# Design review: a nanobody against Theileria parva translationally-controlled tumor protein homolog

Target sequence: MKVYKDLYSNDEVCSDAYDHHDPFDNADLSSVAFEVKTSKVPKGEEDYGIGYNDEEGADQMNVDPNVEMVVDVVDKFGLQSLSLTKKDYSSYIRKYIQRLVATLQEKNPERVEPFKTTVSDFVKHVLANFEDFEFYVGESLDYEAGLVYAYYKGEEVSPRLVFLKDGLVEERY

Starting nanobody, numbered sequentially along its chain: ELQLVESGGGLVQAGGSLTVSCAASGRSIINFNLGWSRQAPGKERELVAGIAYTGITIYADSVKGRFTISRDNAKNTLYLQMNSLKPEDTAMYYCAAVDASLTSRLGLEYFDYWGQGTQVTVSG

All structures and binding effects described here are predictions, and none has been measured.

## 1. T57H/R105Y

The T57H/R105Y candidate is predicted to bind less strongly than the starting design, which remains the template for further mutations. In CDR3, R105 forms a salt bridge with target D142 and a hydrogen bond to the backbone of target S9. Y105 loses both, though it still lies against target S140 and D142. In CDR2, H57 adds contact with target S83, so the tyrosine is the likelier cause.

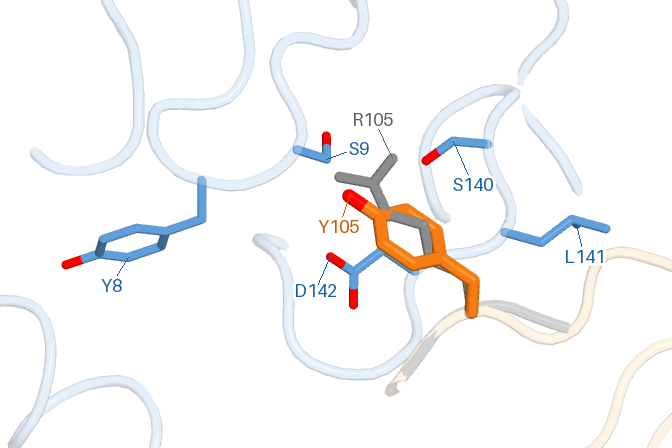
R105Y beside target S9, S140 and D142, with the old side chain in gray, the new one in orange and target residues in blue. In every panel, a dashed line is a polar contact in that particular model; a bond that most other predictions lack is treated as absent in the text.

## 2. N33W/A52F

Predicted affinity for N33W/A52F drops sharply. In the template, N33 of CDR1 and A52 of CDR2 both rest against target Y143, and N33 also hydrogen-bonds to it. The candidate has no reliable binding pose. Two large rings probably crowd the space the target tyrosine needs.

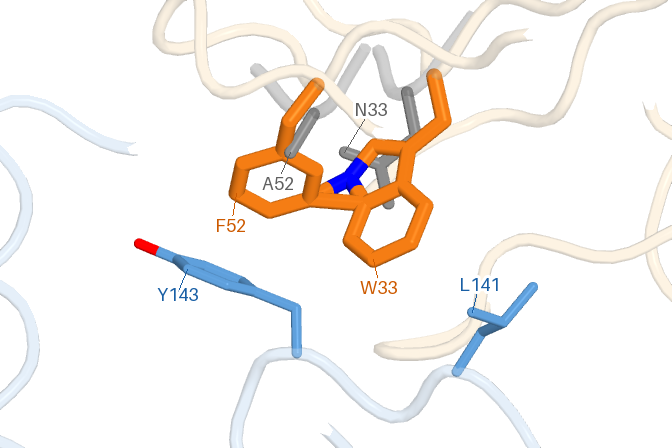
N33W and A52F near target L141 and Y143.

## 3. S104Y/G107I

With S104Y/G107I, the modelled complex seems far more loosely bound. S104 in CDR3 hydrogen-bonds to target D142, pairs backbones with target Y143 and contacts target E144, while G107 grazes target S140 and L141. The candidate cannot be placed with confidence, which suggests that this close approach leaves little room for bulk at one or both positions.

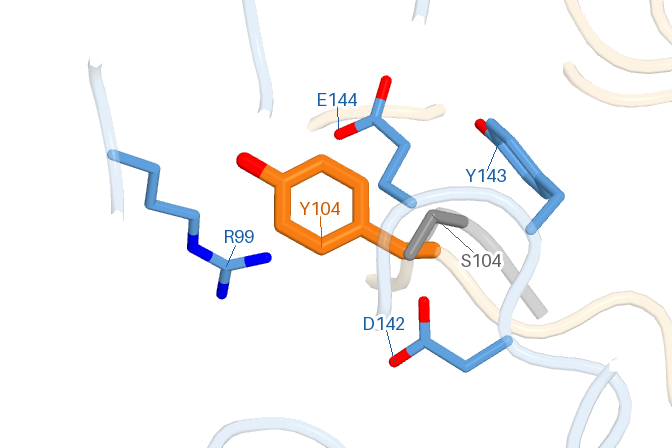
S104Y beside target D142, Y143 and E144.

## 4. T57L/S104I

The expected effect of T57L/S104I is much weaker binding. Again, no dependable pose emerges. T57 bonds to target S83 through its backbone, which leucine could also do. Isoleucine at 104 replaces a small hydroxyl-bearing side chain with a branched hydrocarbon beside two target acids, making it the stronger suspect.

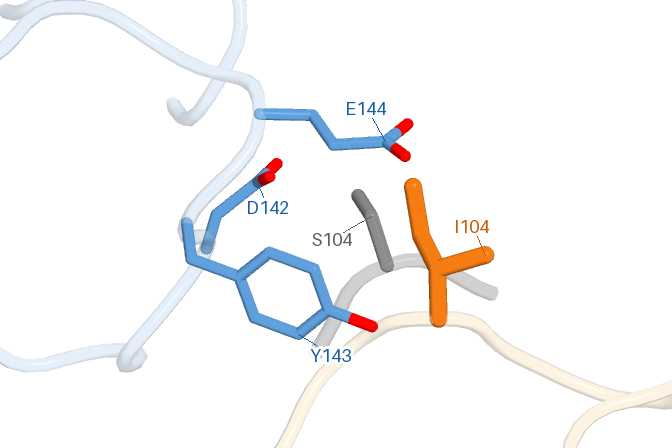
S104I beside target D142, Y143 and E144.

## 5. T54N/L106Y

The T54N/L106Y candidate is predicted to bind far less strongly than the template. L106 in CDR3 shares a backbone hydrogen bond with target L141 and leans on target Y143. Y106 touches both but loses the bond, and binder I58 parts from target L82. N54 in CDR2 stays peripheral, so a plausible reading is that the larger ring disturbs the backbone pairing. A new hydrogen bond from binder Y53 to target K95 does not compensate.

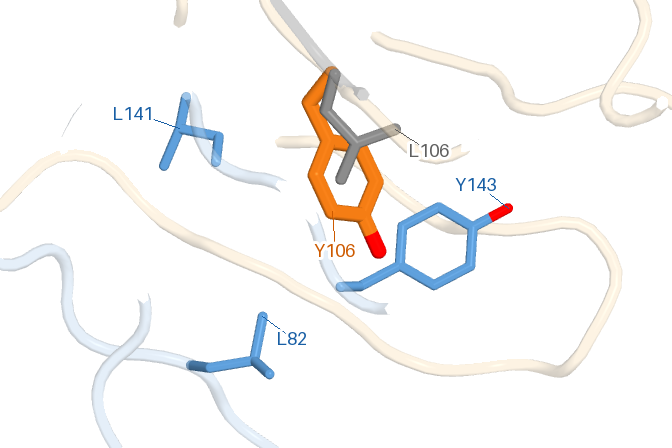
L106Y among target L82, L141 and Y143.

## 6. A52T/S104T

Predicted affinity for A52T/S104T goes down. T52 still meets target Y143, and T104 preserves the serine's hydrogen bonds and packing, so the contacts do not explain the loss. Branched side chains may fit less comfortably around the target tyrosine.

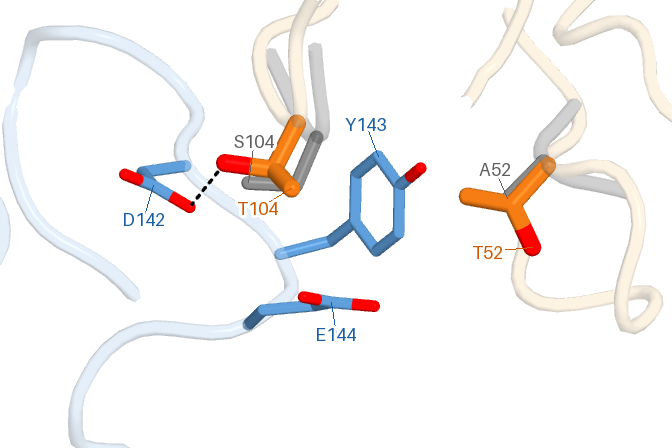
S104T and A52T around target D142, Y143 and E144.

## 7. I56L/S104Y

With I56L/S104Y, the modelled complex seems much more loosely bound. I56 in CDR2 normally sits against target L82, but this candidate finds no convincing pose. The leucine swap is conservative, and S104Y has now accompanied a large loss with two different partners. That points toward position 104 without isolating it.

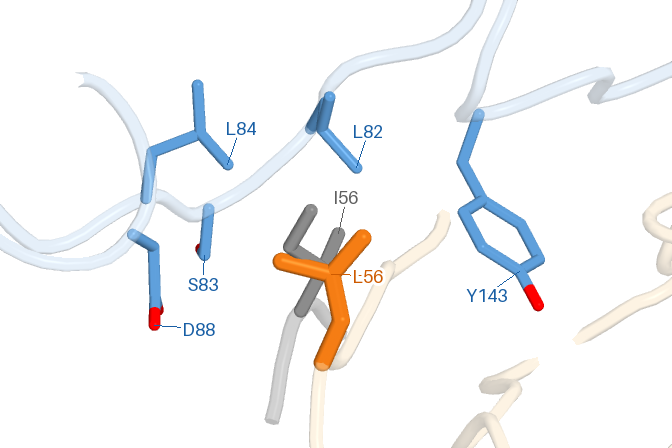
I56L near target L82, L84 and D88.

## 8. I58V/L102E

The expected effect of I58V/L102E is slightly stronger binding, and the candidate becomes the template. V58 in CDR2 keeps the isoleucine's hydrophobic contacts with target L82 and L141 despite being smaller. Position 102 in CDR3 has no lasting contact before or after, leaving the small gain unexplained.

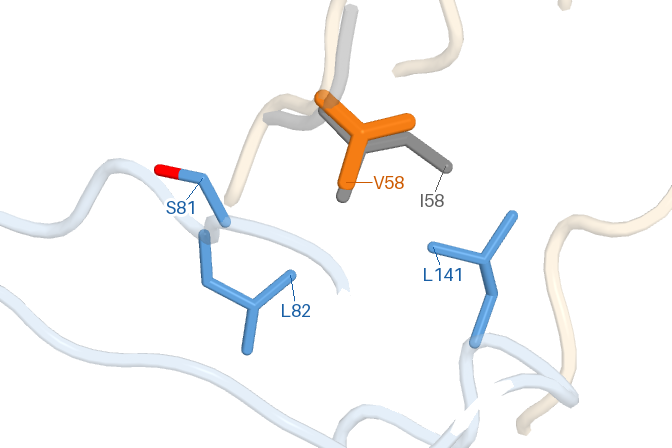
I58V near target S81, L82 and L141.

## 9. V58A/R105K

The V58A/R105K candidate is predicted to bind more strongly than the template and replaces it. A58 retains target L141 but no longer reaches target L82. K105 stays against target S140 and D142, without the arginine's salt bridge or its bond to target S9. These lost contacts do not account for a gain, and neither mutation can be credited alone. The salt bridge does, however, appear dispensable when lysine holds this position.

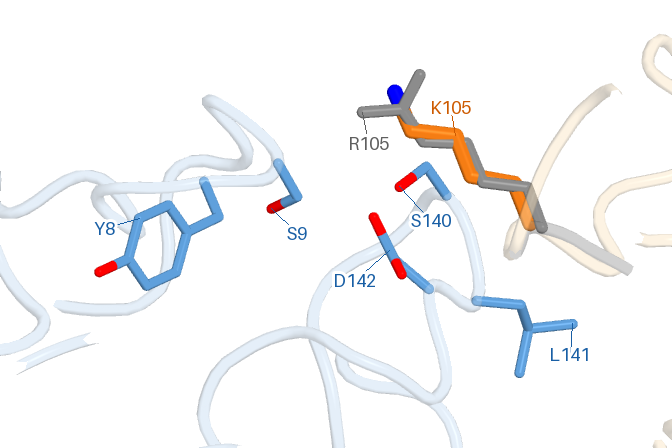
R105K beside target S9, S140 and D142.

## 10. A100S/D112A

Predicted affinity for A100S/D112A stays about the same, and the template is kept. Both positions lie in CDR3. Residue 100 only brushes target Y143 as either alanine or serine, and residue 112 makes no persistent contact, so there is probably little to gain or lose.

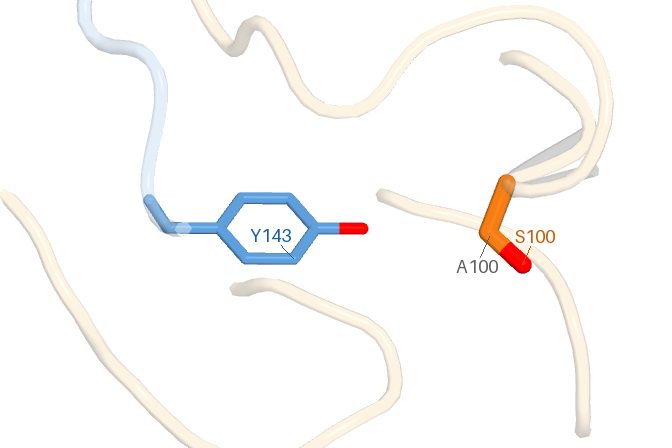
A100S near target Y143.

## 11. A52F/Y59T

With A52F/Y59T, the modelled complex seems more loosely bound. F52 reaches target L141 as well as Y143, T59 in CDR2 pairs backbones with target S81, and framework K64 gains a salt bridge with target E134. However, binder N33 loses its hold on target Y143, and binder I56 leaves target L82. The phenyl ring may displace N33, trading a well-fitted arrangement for less useful contacts.

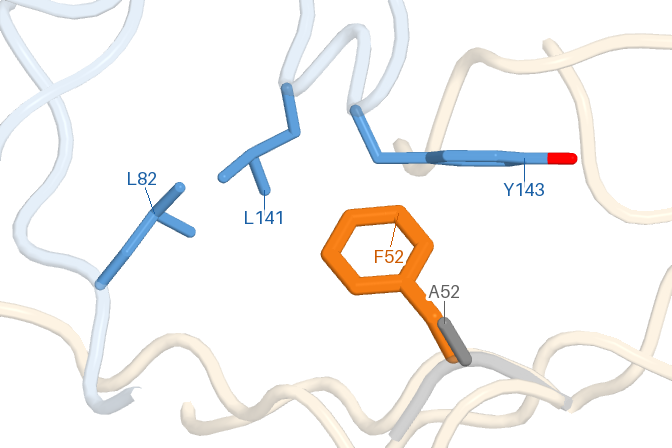
A52F among target L82, L141 and Y143.

## 12. T103Y/L106V

The expected effect of T103Y/L106V is much weaker binding. In CDR3, Y103 makes no stable contact, while V106 still touches target L141 and Y143 but loses the backbone bond to L141. Binder N33 and S104 also stop packing against target Y143, although new hydrogen bonds form elsewhere. Both a larger and a smaller residue at 106 have now coincided with loss of that backbone bond, suggesting that leucine's shape helps align the loop.

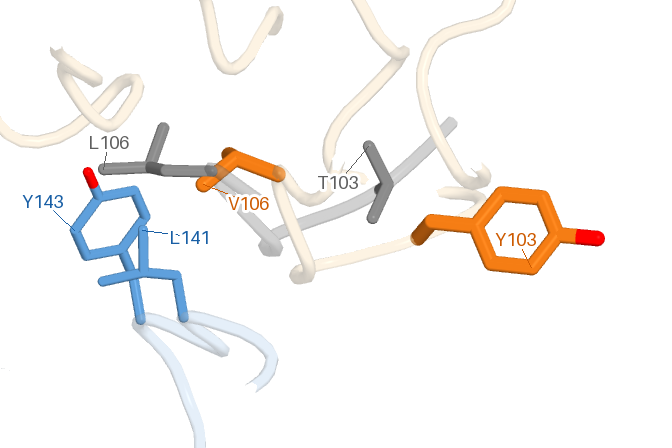
L106V and T103Y near target L141 and Y143.

## 13. K105L

The K105L candidate is predicted to bind far less strongly than the template. Lysine lies along target S140 and D142, whereas leucine leaves the binder without a trustworthy pose. This lone mutation isolates position 105. Together with the tyrosine result, it suggests that this polar, acidic patch prefers a long, flexible, positively charged side chain.

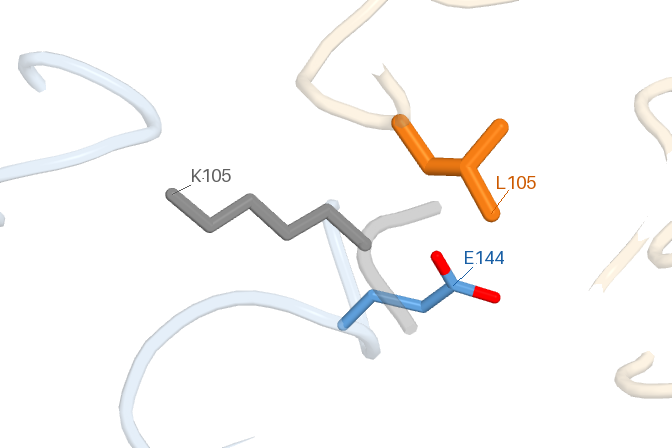
K105L with target E144, showing the old binder laid onto the new pose.

## 14. T57H/K105R

Predicted affinity for T57H/K105R is essentially unchanged, so the template stands. R105 recovers the salt bridge with target D142 and the bond to target S9, and H57 adds packing against target S83, while binder A58 loses target L141. Either basic residue seems acceptable at 105. Since histidine is tolerated here, R105Y looks more clearly like the liability in the first candidate.

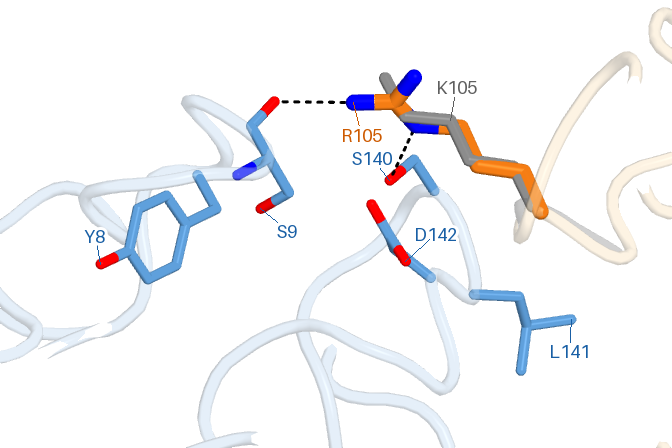
K105R beside target S9, S140 and D142.

## 15. T57Y/A100Y

With T57Y/A100Y, the modelled complex seems about as tightly bound, and neither mutation is kept. Y57 preserves the backbone bond to target S83 and adds packing there, while Y100 only skims target Y143. Both sites apparently have room for a ring but make little use of it.

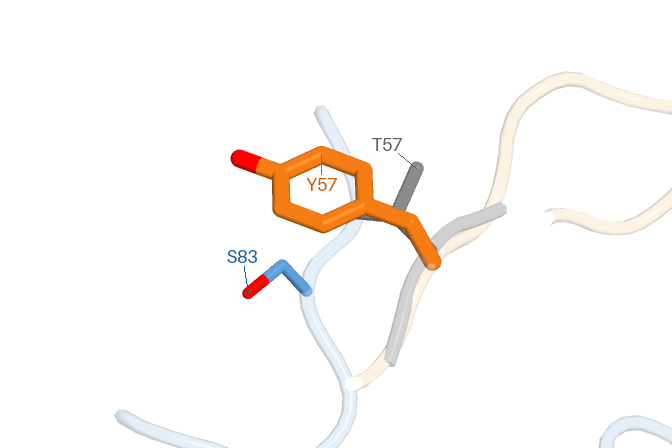
T57Y beside target S83.

## 16. T57K

The expected effect of T57K is slightly stronger binding, making this candidate the template. K57 keeps the backbone bond to target S83, and neighboring binder I56 gains contact with target L84. That contact also appears in candidates that do not improve, so it is a weak explanation. Lysine forms no salt bridge, but its charge may suit a target that is acidic overall.

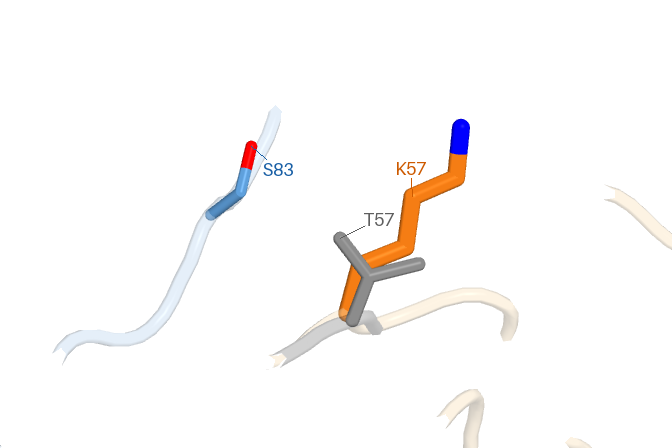
T57K beside target S83.

## 17. T54S/K57T

The T54S/K57T candidate is predicted to bind less strongly than the template. S54 gives up a glancing contact with target D88, and T57 retains the backbone bond to target S83. New contacts from binder G107 and Y110 to target S140 do not offset the change. The result fits a modest benefit from K57, although T54S may share responsibility.

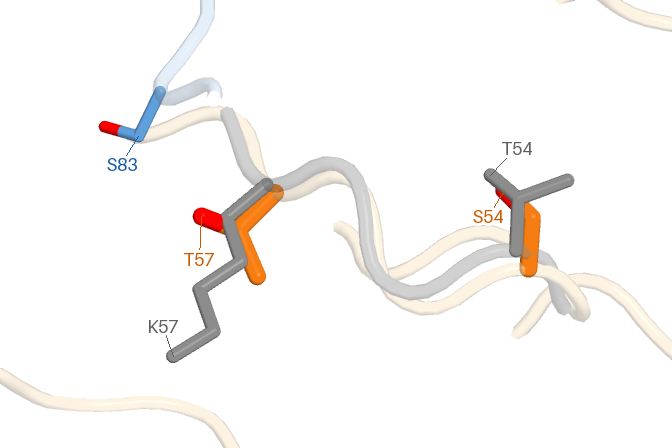
K57T and T54S with target S83.

## 18. G55Y

Predicted affinity for G55Y stays about level, and the template is retained. Y55 in CDR2 makes only light contact with target S83 and D88. Binder Y53 loses its packing against target Y143, and binder I56 loses target L84 and D88, which suggests that these contacts are secondary.

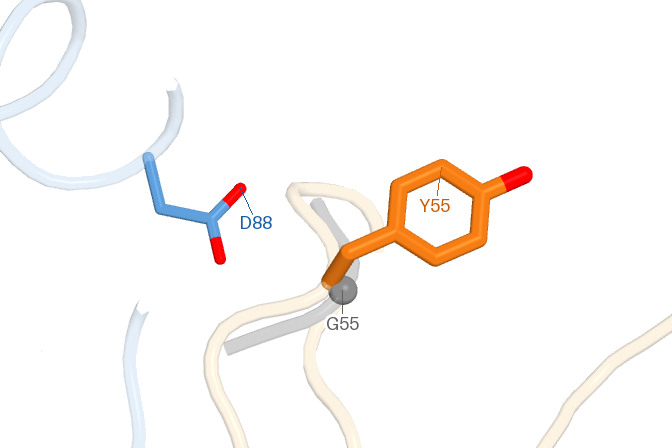
G55Y near target D88.

## The best design and what the target favors

The best design is candidate 16, which carries T57K/I58A/L102E/R105K relative to the start. It is predicted to bind far more strongly than the starting nanobody, and its interface is modelled with confidence.

Final sequence: ELQLVESGGGLVQAGGSLTVSCAASGRSIINFNLGWSRQAPGKERELVAGIAYTGIKAYADSVKGRFTISRDNAKNTLYLQMNSLKPEDTAMYYCAAVDASETSKLGLEYFDYWGQGTQVTVSG

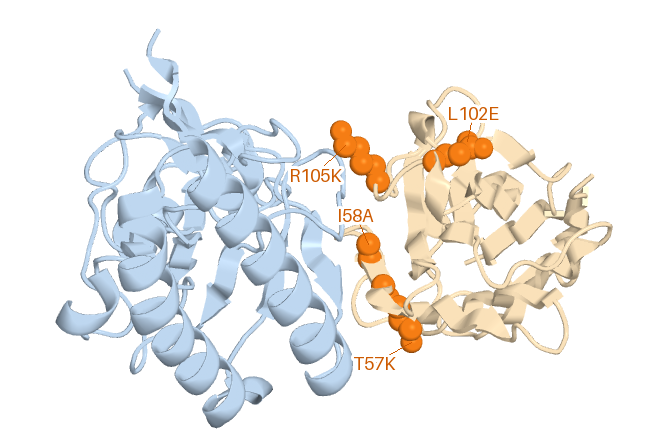
The final complex, with the target in pale blue, the binder in pale orange and the side chains that differ from the start as orange spheres.

The predictions favor a close fit around the target loop from S140 to E144, centered on Y143. In CDR3, that means a small serine at 104, lysine or arginine at 105, and leucine at 106, with 104 and 106 bonding to the target backbone. Binder N33 supplies a hydrogen bond to the target tyrosine, and the small A52 appears to leave room for its ring.

CDR2 holds a second, more tolerant patch around target L82 and S83. The favored arrangement has hydrophobic I56, a backbone bond from position 57 with lysine slightly preferred, and a small nonpolar residue at 58.

The predictions argue against leucine or tyrosine at 105. They also disfavor added bulk at 33, 52, 104 or 107 and replacement of L106, although those mutations appear only in pairs. Aromatic rings at 55, 57 and 100 bring no evident gain, and extra contacts are not favored when they disturb the fit around target Y143.